The target is a tail component of the bacteriophage HK97-gp10 family, or possibly one domain of it.

Target sequence: MTDCAKVFETALAAGNAALEAAKPTPMTVVGGGERYFVSEGACGFAWVAFKGNTKFGRWAKKVGVARAAYPTGMQYWVSQGGQSVDRKEAFARAFAAVLNSNGIEAYANYRMD

The binder is a nanobody, numbered sequentially rather than by an antibody scheme. Starting sequence: QVQLQESGGGSVQAGGSLRLSCVASGSLNDNYFIDWYRQAPGKQRELVAGINSNDIERYGDFVKGRFTISRDNAKNTVYLQMDSLKPEDTAVYYCAARYYSWTLPNQTYWGHGTQVTVSS

The site lies mostly on strands. Target residues Met27 to Val30 offer a strand edge to the binder's CDR2 loop. CDR3 lies along target Tyr107 to Arg111 and reaches a patch formed by target Trp47, Gln75 and Trp77. The target chain ends in Met112 and Asp113, near CDR1 and CDR2. All structures and outcomes here are computed, not measured, and real binding may differ.

## Variant 1

Q: Is E57V+S101L+L104M+P105W predicted to bind more tightly or more loosely than the parent sequence, meaning the best design so far?

A: Far more loosely, by prediction, so it is dropped. In the parent, binder Glu57 pairs backbones with target Val30, while binder Ser101, Leu104 and Pro105 hold the target strand at Tyr107 and Asn109. The variant cannot be placed reliably, so no single mutation can be blamed.

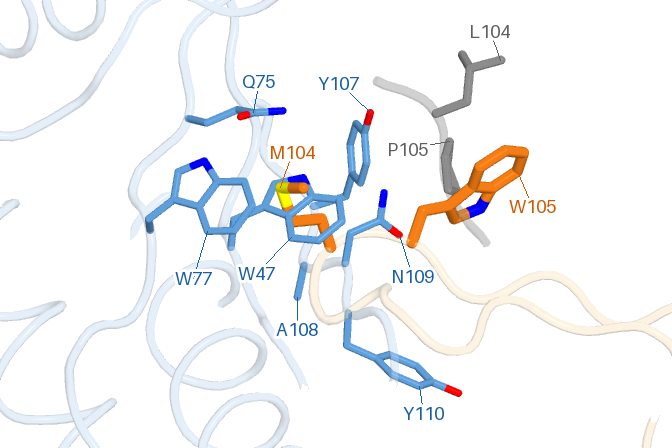
L104M+P105W laid onto the parent's pose near target Tyr107 and Asn109, with old side chains gray, new ones orange and target residues blue. Each close-up shows one of several predicted models, with close polar atoms joined by dashes; a bond that most other predictions lack is treated as absent in the text.

## Variant 2

Q: How does R98F+T103W stack up against the parent sequence on predicted binding?

A: Far behind it, and the parent stays. Binder Arg98 only grazes target Tyr110 and Met112, and binder Thr103 makes a backbone hydrogen bond to target Tyr107. Two added aromatic rings might reshape CDR3, but there is no dependable pose to confirm this.

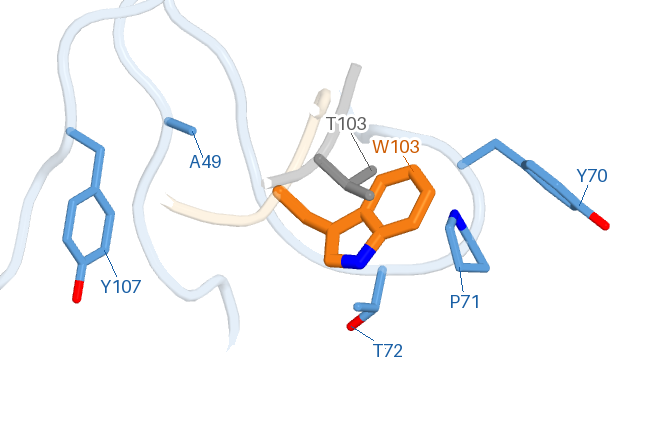
T103W near target Tyr70, Pro71 and Tyr107.

## Variant 3

Q: How would predicted binding shift if the binder took on F33R+N52T?

A: It would likely weaken, so the parent is kept. Binder Phe33 brushes target Arg111 and Met112, and binder Asn52 hydrogen-bonds to the backbone of target Asp113. The shorter threonine may not reach that far, though the variant's contacts are uncertain.

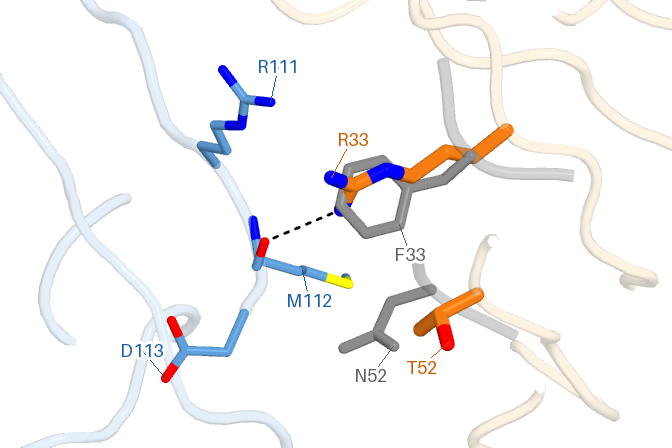
F33R+N52T beside target Arg111, Met112 and Asp113.

## Variant 4

Q: Up, down or flat: how does D30L+S101A affect predicted binding?

A: Sharply down, and neither mutation is kept. Binder Asp30 and Ser101 bond through their backbones to target Arg111 and Asn109, respectively. The new residues could in principle do the same, yet the variant finds no clear placement. The contacts do not explain the loss.

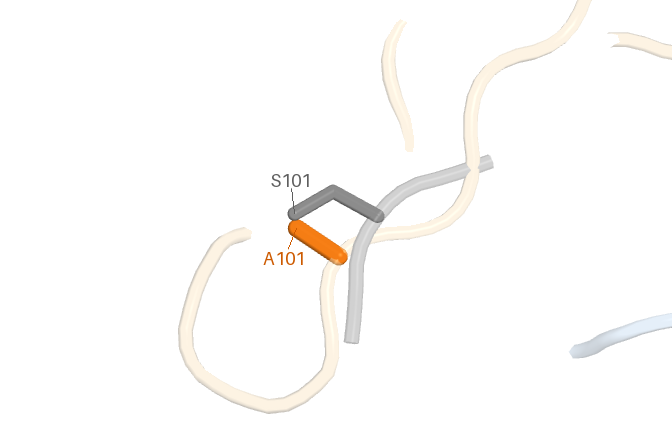
S101A, with no target residue close enough to be drawn.

## Variant 5

Q: Is F33R+I56L+R58S+W102L expected to strengthen binding?

A: Yes, predicted binding strengthens, and this variant becomes the parent sequence. Where binder Phe33 makes only glancing contact, Arg33 rests against target Met112 and hydrogen-bonds to the backbone of target Asp113. Its positive charge plausibly suits this acidic chain end. Binder Leu56 settles against target Val29 and Asp113, whereas Ile56 only skims target Val29 to Gly31.

The other two mutations give up contacts. Binder Ser58 loses the packing of Arg58 against target Met27 and Met112. Binder Leu102 keeps its nonpolar contact with target Trp47 and Trp77 and its backbone bond to target Gln75, but loses the bond to Trp47 and the packing against target Arg111.

Elsewhere, binder Asp61 pairs backbones with target Pro26, binder Tyr100 reaches target Met112, and binder Asp30 loses its bond to target Arg111. A better grip on the chain end may explain the gain, but the four mutations share the credit.

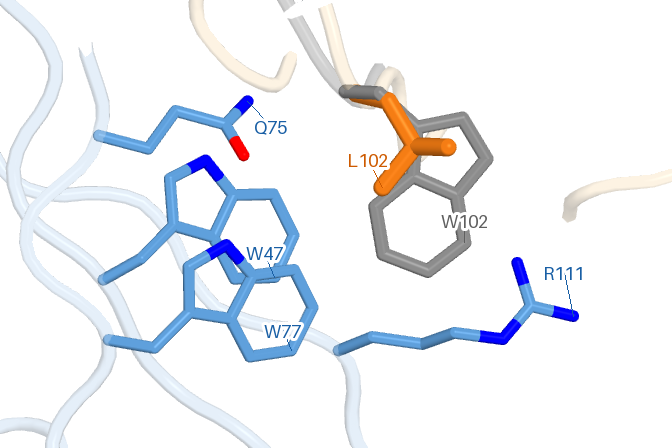
W102L among target Trp47, Gln75, Trp77 and Arg111.

## Variant 6

Q: Is E57H+S101T+L102K+P105L modelled as binding more tightly or more loosely than the parent sequence?

A: Much more loosely in the model, so it is set aside. Binder Glu57, Ser101 and Pro105 contact target Val30, Asn109 and Tyr107, respectively, and binder Leu102 lies against target Trp47 and Trp77. Burying a charged lysine there could be costly, but with four mutations and no trustworthy pose, that is conjecture.

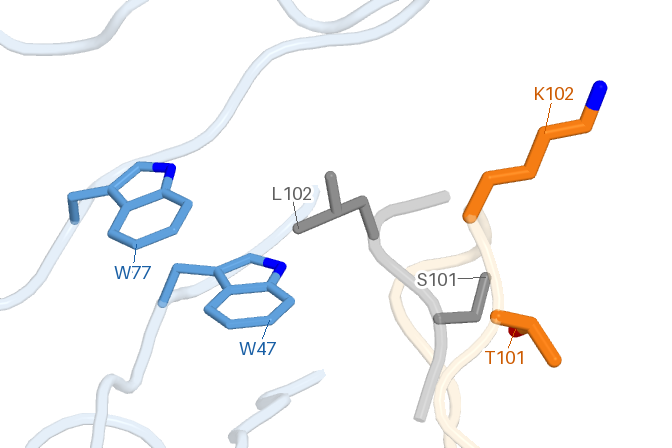
L102K+S101T laid onto the parent's pose near target Trp47 and Trp77.

## Variant 7

Q: How does N52S+S58T+R98T+P105T compare with the parent sequence on predicted binding?

A: Far behind it, so the parent stands. In this parent, binder Asn52 sits against target Asp113, binder Arg98 hydrogen-bonds to target Tyr110, and binder Pro105 leans on target Tyr107. Binder Ser58 makes little contact. Losing the rigid proline might loosen CDR3, though the variant's position is too uncertain to tell.

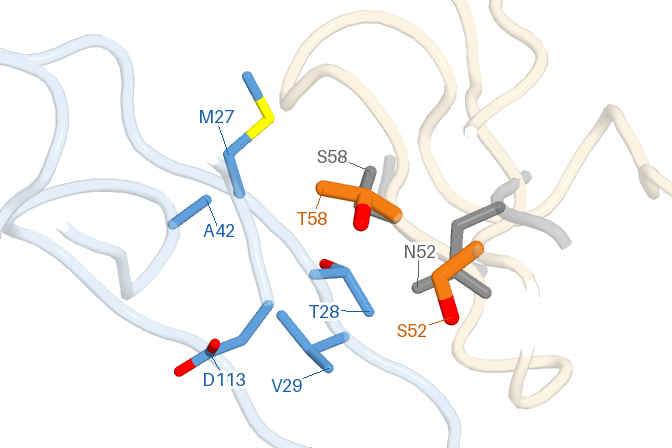
S58T+N52S near target Met27, Thr28, Val29 and Asp113.

## Variant 8

Q: How would computed binding shift with D55G+Y100M+T103S+L104V?

A: It would likely weaken greatly, and the variant is dropped. Binder Tyr100 spreads across target Tyr110, Arg111 and Met112, a surface that a flexible methionine may cover less well. The mutations also alter binder Thr103 and Leu104, whose backbones bond to target Tyr107, and binder Asp55, at the fringe near target Val30. No reliable pose separates these effects.

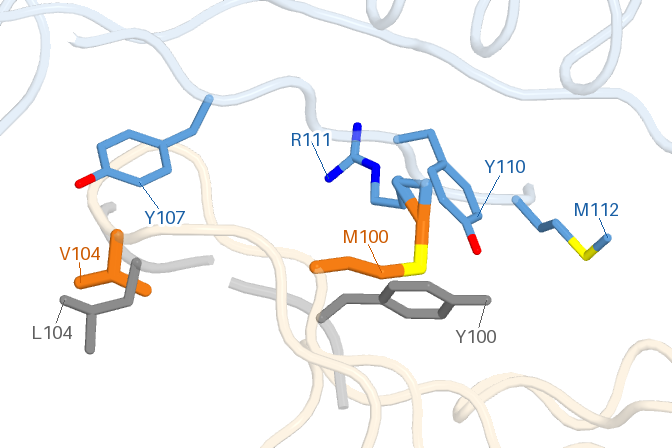
Y100M+L104V beside target Tyr107, Tyr110, Arg111 and Met112.

## Variant 9

Q: Does R98D+Y100V strengthen predicted binding?

A: No, predicted binding gets much weaker, and the parent remains. Binder Arg98 and Tyr100 both engage target Tyr110, one by a hydrogen bond and the other by packing. Valine is probably too short to replace the tyrosine ring, although the new contacts cannot be read with confidence.

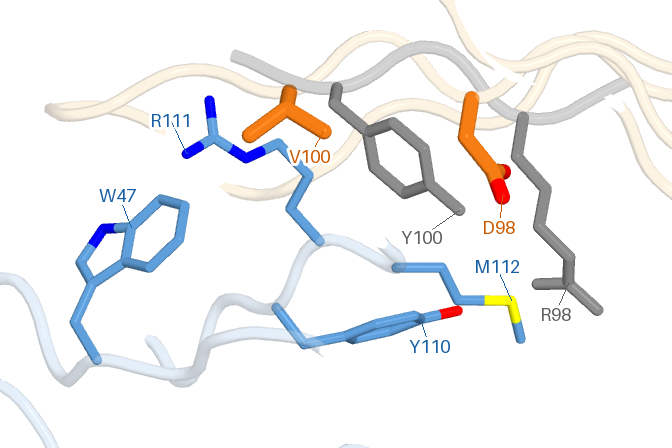
Y100V+R98D near target Trp47, Tyr110, Arg111 and Met112.

## Variant 10

Q: Up, down or flat: where does N31L+T103N+L104Y+N106L take modelled binding?

A: Steeply down, so none of it carries forward. Binder Asn31 hydrogen-bonds to target Arg111, and binder Asn106 to target Asn109 and the backbone of target Tyr110. Leucine side chains cannot make such bonds, which may be why no convincing pose emerges. Changing binder Thr103 and Leu104, both bonded to target Tyr107, could also contribute.

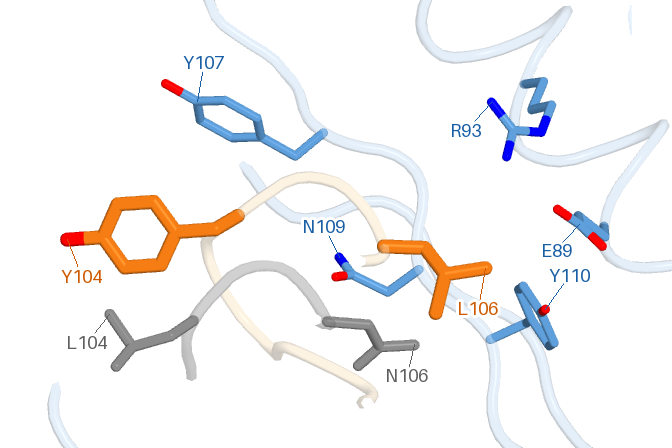
N106L+L104Y near target Tyr107, Asn109 and Tyr110.

## Variant 11

Q: Is R98T+Y99V expected to bind more tightly or more loosely than the parent sequence?

A: More tightly, by prediction, and it becomes the new parent sequence. The contacts do not explain why. The hydrogen bond from binder Arg98 to target Tyr110 gives way to a faint touch from Thr98, and neither Tyr99 nor Val99 of the binder contacts the target consistently. Binder Leu104 even loses its backbone bond to target Tyr107. Threonine and valine both favor extended strands, so together they may steady the base of CDR3.

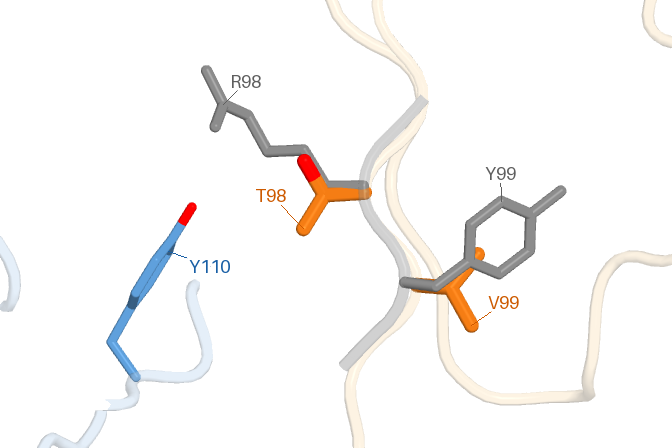
R98T+Y99V near target Tyr110.

## Variant 12

Q: How does Y100E+N106S stack up against the parent sequence on computed binding?

A: Far behind it, and the parent is retained. Glutamate replaces the binder ring that covers target Tyr110, Arg111 and Met112, while serine may be too short to reproduce the bonds from binder Asn106 to target Asn109 and Tyr110. Either could matter, and the variant has no well-defined pose.

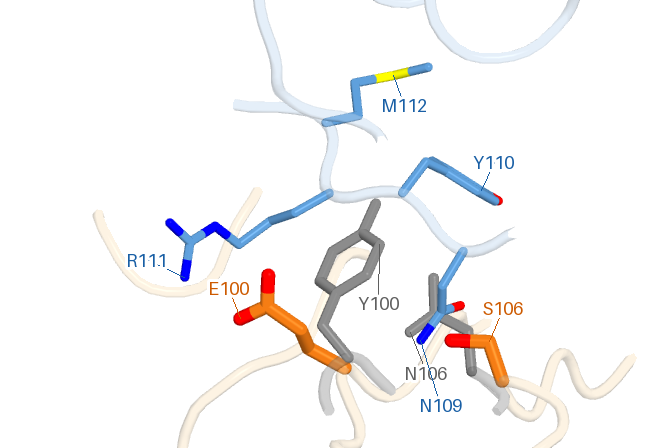
Y100E+N106S laid onto the parent's pose beside target Asn109 to Met112.

## Variant 13

Q: How would predicted binding shift if the binder took on N52T+L56I?

A: It would likely weaken a great deal, so the parent stays. Binder Asn52 and Leu56 both press against target Asp113. After mutation, binder Thr52 has no lasting contact and Ile56 only skims target Val29 to Gly31. The losses spread: binder Arg33 no longer bonds to target Asp113, and binder Glu57 and Tyr100 stop packing against target Val30 and Met112, respectively. Both new side chains branch close to the backbone, which may fit poorly around the target's chain end.

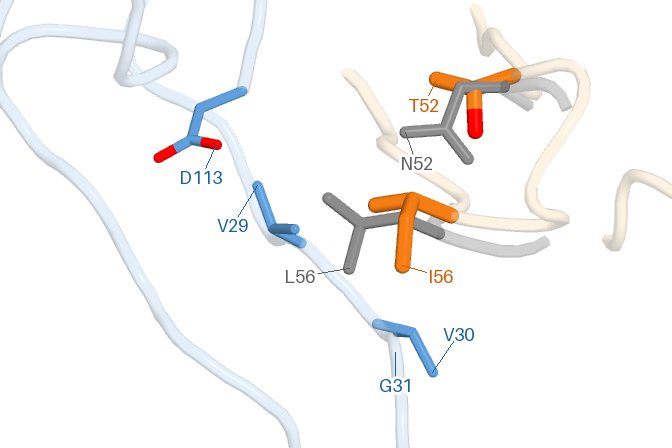
L56I+N52T near target Val29, Val30, Gly31 and Asp113.

## Variant 14

Q: Up, down or flat: how does R33Y+L56I+L102W+L104K affect expected binding?

A: Far down, and the variant is discarded. It removes binder Arg33 and Leu56, which both hold target Asp113. It also restores the bulkier binder Trp102 at the target's tryptophan patch and puts a charge at binder position 104, whose backbone bonds to target Asn109. Losing the chain end is one possible cause, but no secure pose shows it.

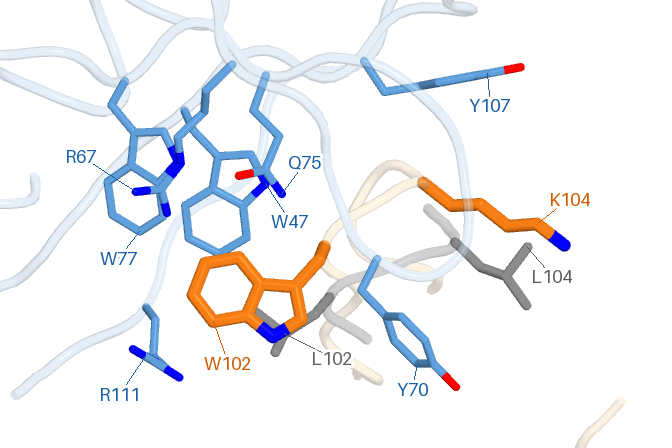
L102W+L104K near target Trp47, Gln75, Trp77 and Tyr107.

## Variant 15

Q: Is E57W+Y100R predicted to strengthen binding?

A: No, it is predicted to weaken binding greatly, so the parent holds. Binder Glu57 lies against target Val30, and binder Tyr100 against target Tyr110 to Met112. An arginine at binder position 100 might repel target Arg111, though the variant cannot be positioned well enough to check.

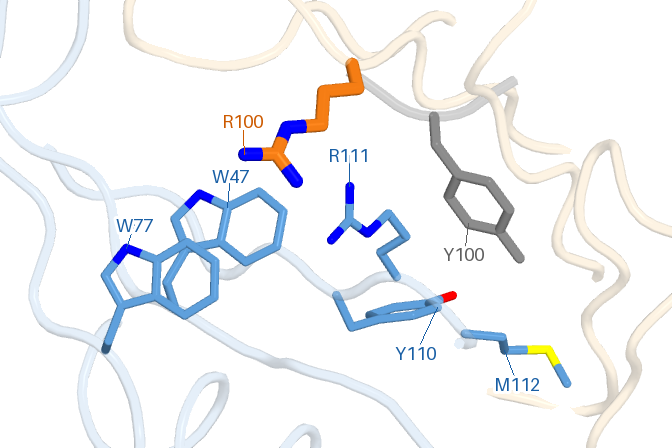
Y100R near target Tyr110, Arg111 and Met112.

## Variant 16

Q: Is R33Y+S58R+Y100W+L104K computed to bind more tightly or more loosely than the parent sequence?

A: Far more loosely, by prediction, and it is not adopted. Binder Tyr33 still meets target Met112 but bonds to target Tyr110 instead of Asp113. Binder Trp100 covers only target Arg111, and binder Asn106 stops packing against target Asn109. Binder Asn52 trades packing against target Asp113 for a bond to its backbone. Meanwhile, binder Arg58 regains target Met27 and Met112, and the backbone of binder Lys104 regains target Tyr107. These recovered contacts apparently do not offset the losses.

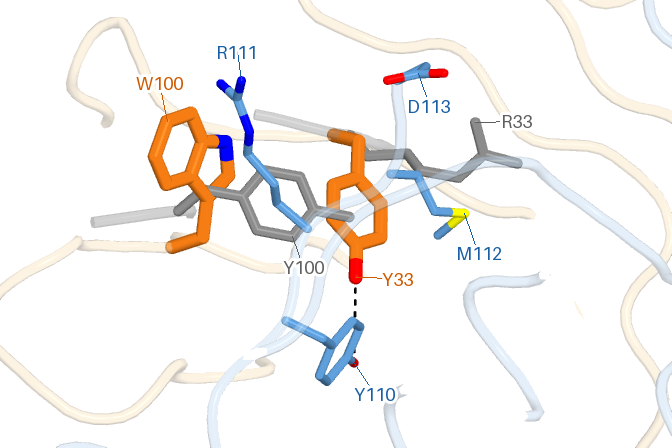
Y100W+R33Y beside target Tyr110, Arg111, Met112 and Asp113.

## What the predictions favor

The best design is variant 11, which carries F33R+I56L+R58S+R98T+Y99V+W102L. It is predicted to bind far better than the starting design, with moderate confidence in its interface.

Final sequence: QVQLQESGGGSVQAGGSLRLSCVASGSLNDNYRIDWYRQAPGKQRELVAGINSNDLESYGDFVKGRFTISRDNAKNTVYLQMDSLKPEDTAVYYCAATVYSLTLPNQTYWGHGTQVTVSS

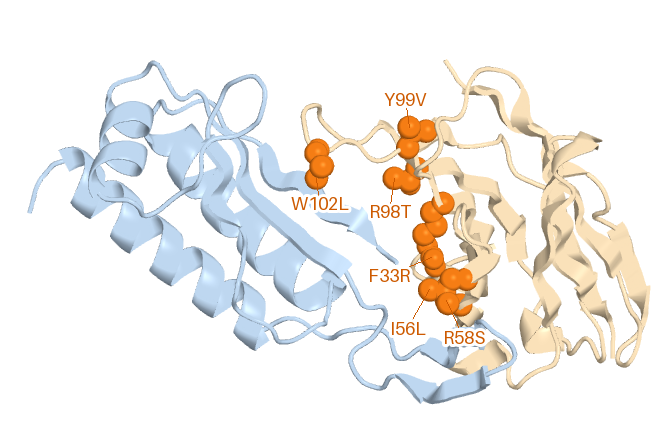
The final complex, with the target pale blue, the binder pale orange and side chains that differ from the start as orange spheres.

The predictions favor a binder that follows the target's strands and encloses its chain end. Binder Glu57 and Tyr59 pair backbones with target Val30 and Thr28, while binder Leu47 covers target Met27. Around target Met112 and Asp113, the favored binder set is a long, positive hydrogen-bond donor at 33, asparagine at 52 and leucine at 56.

In CDR3, they favor a tyrosine ring at 100 across target Tyr110 to Met112, a nonpolar residue at 102 against target Trp47 and Trp77, and proline at 105 against target Tyr107. Binder Ser101, Leu104 and Asn106 hydrogen-bond to target Asn109, and the threonine and valine pair at 98 and 99 may help indirectly.

The predictions argue against combining Thr52 with Ile56 in the binder, and against replacing its Glu57, Tyr100, Ser101 or Thr103 to Asn106. Every variant carries several mutations, so these warnings apply most firmly to the combinations tried.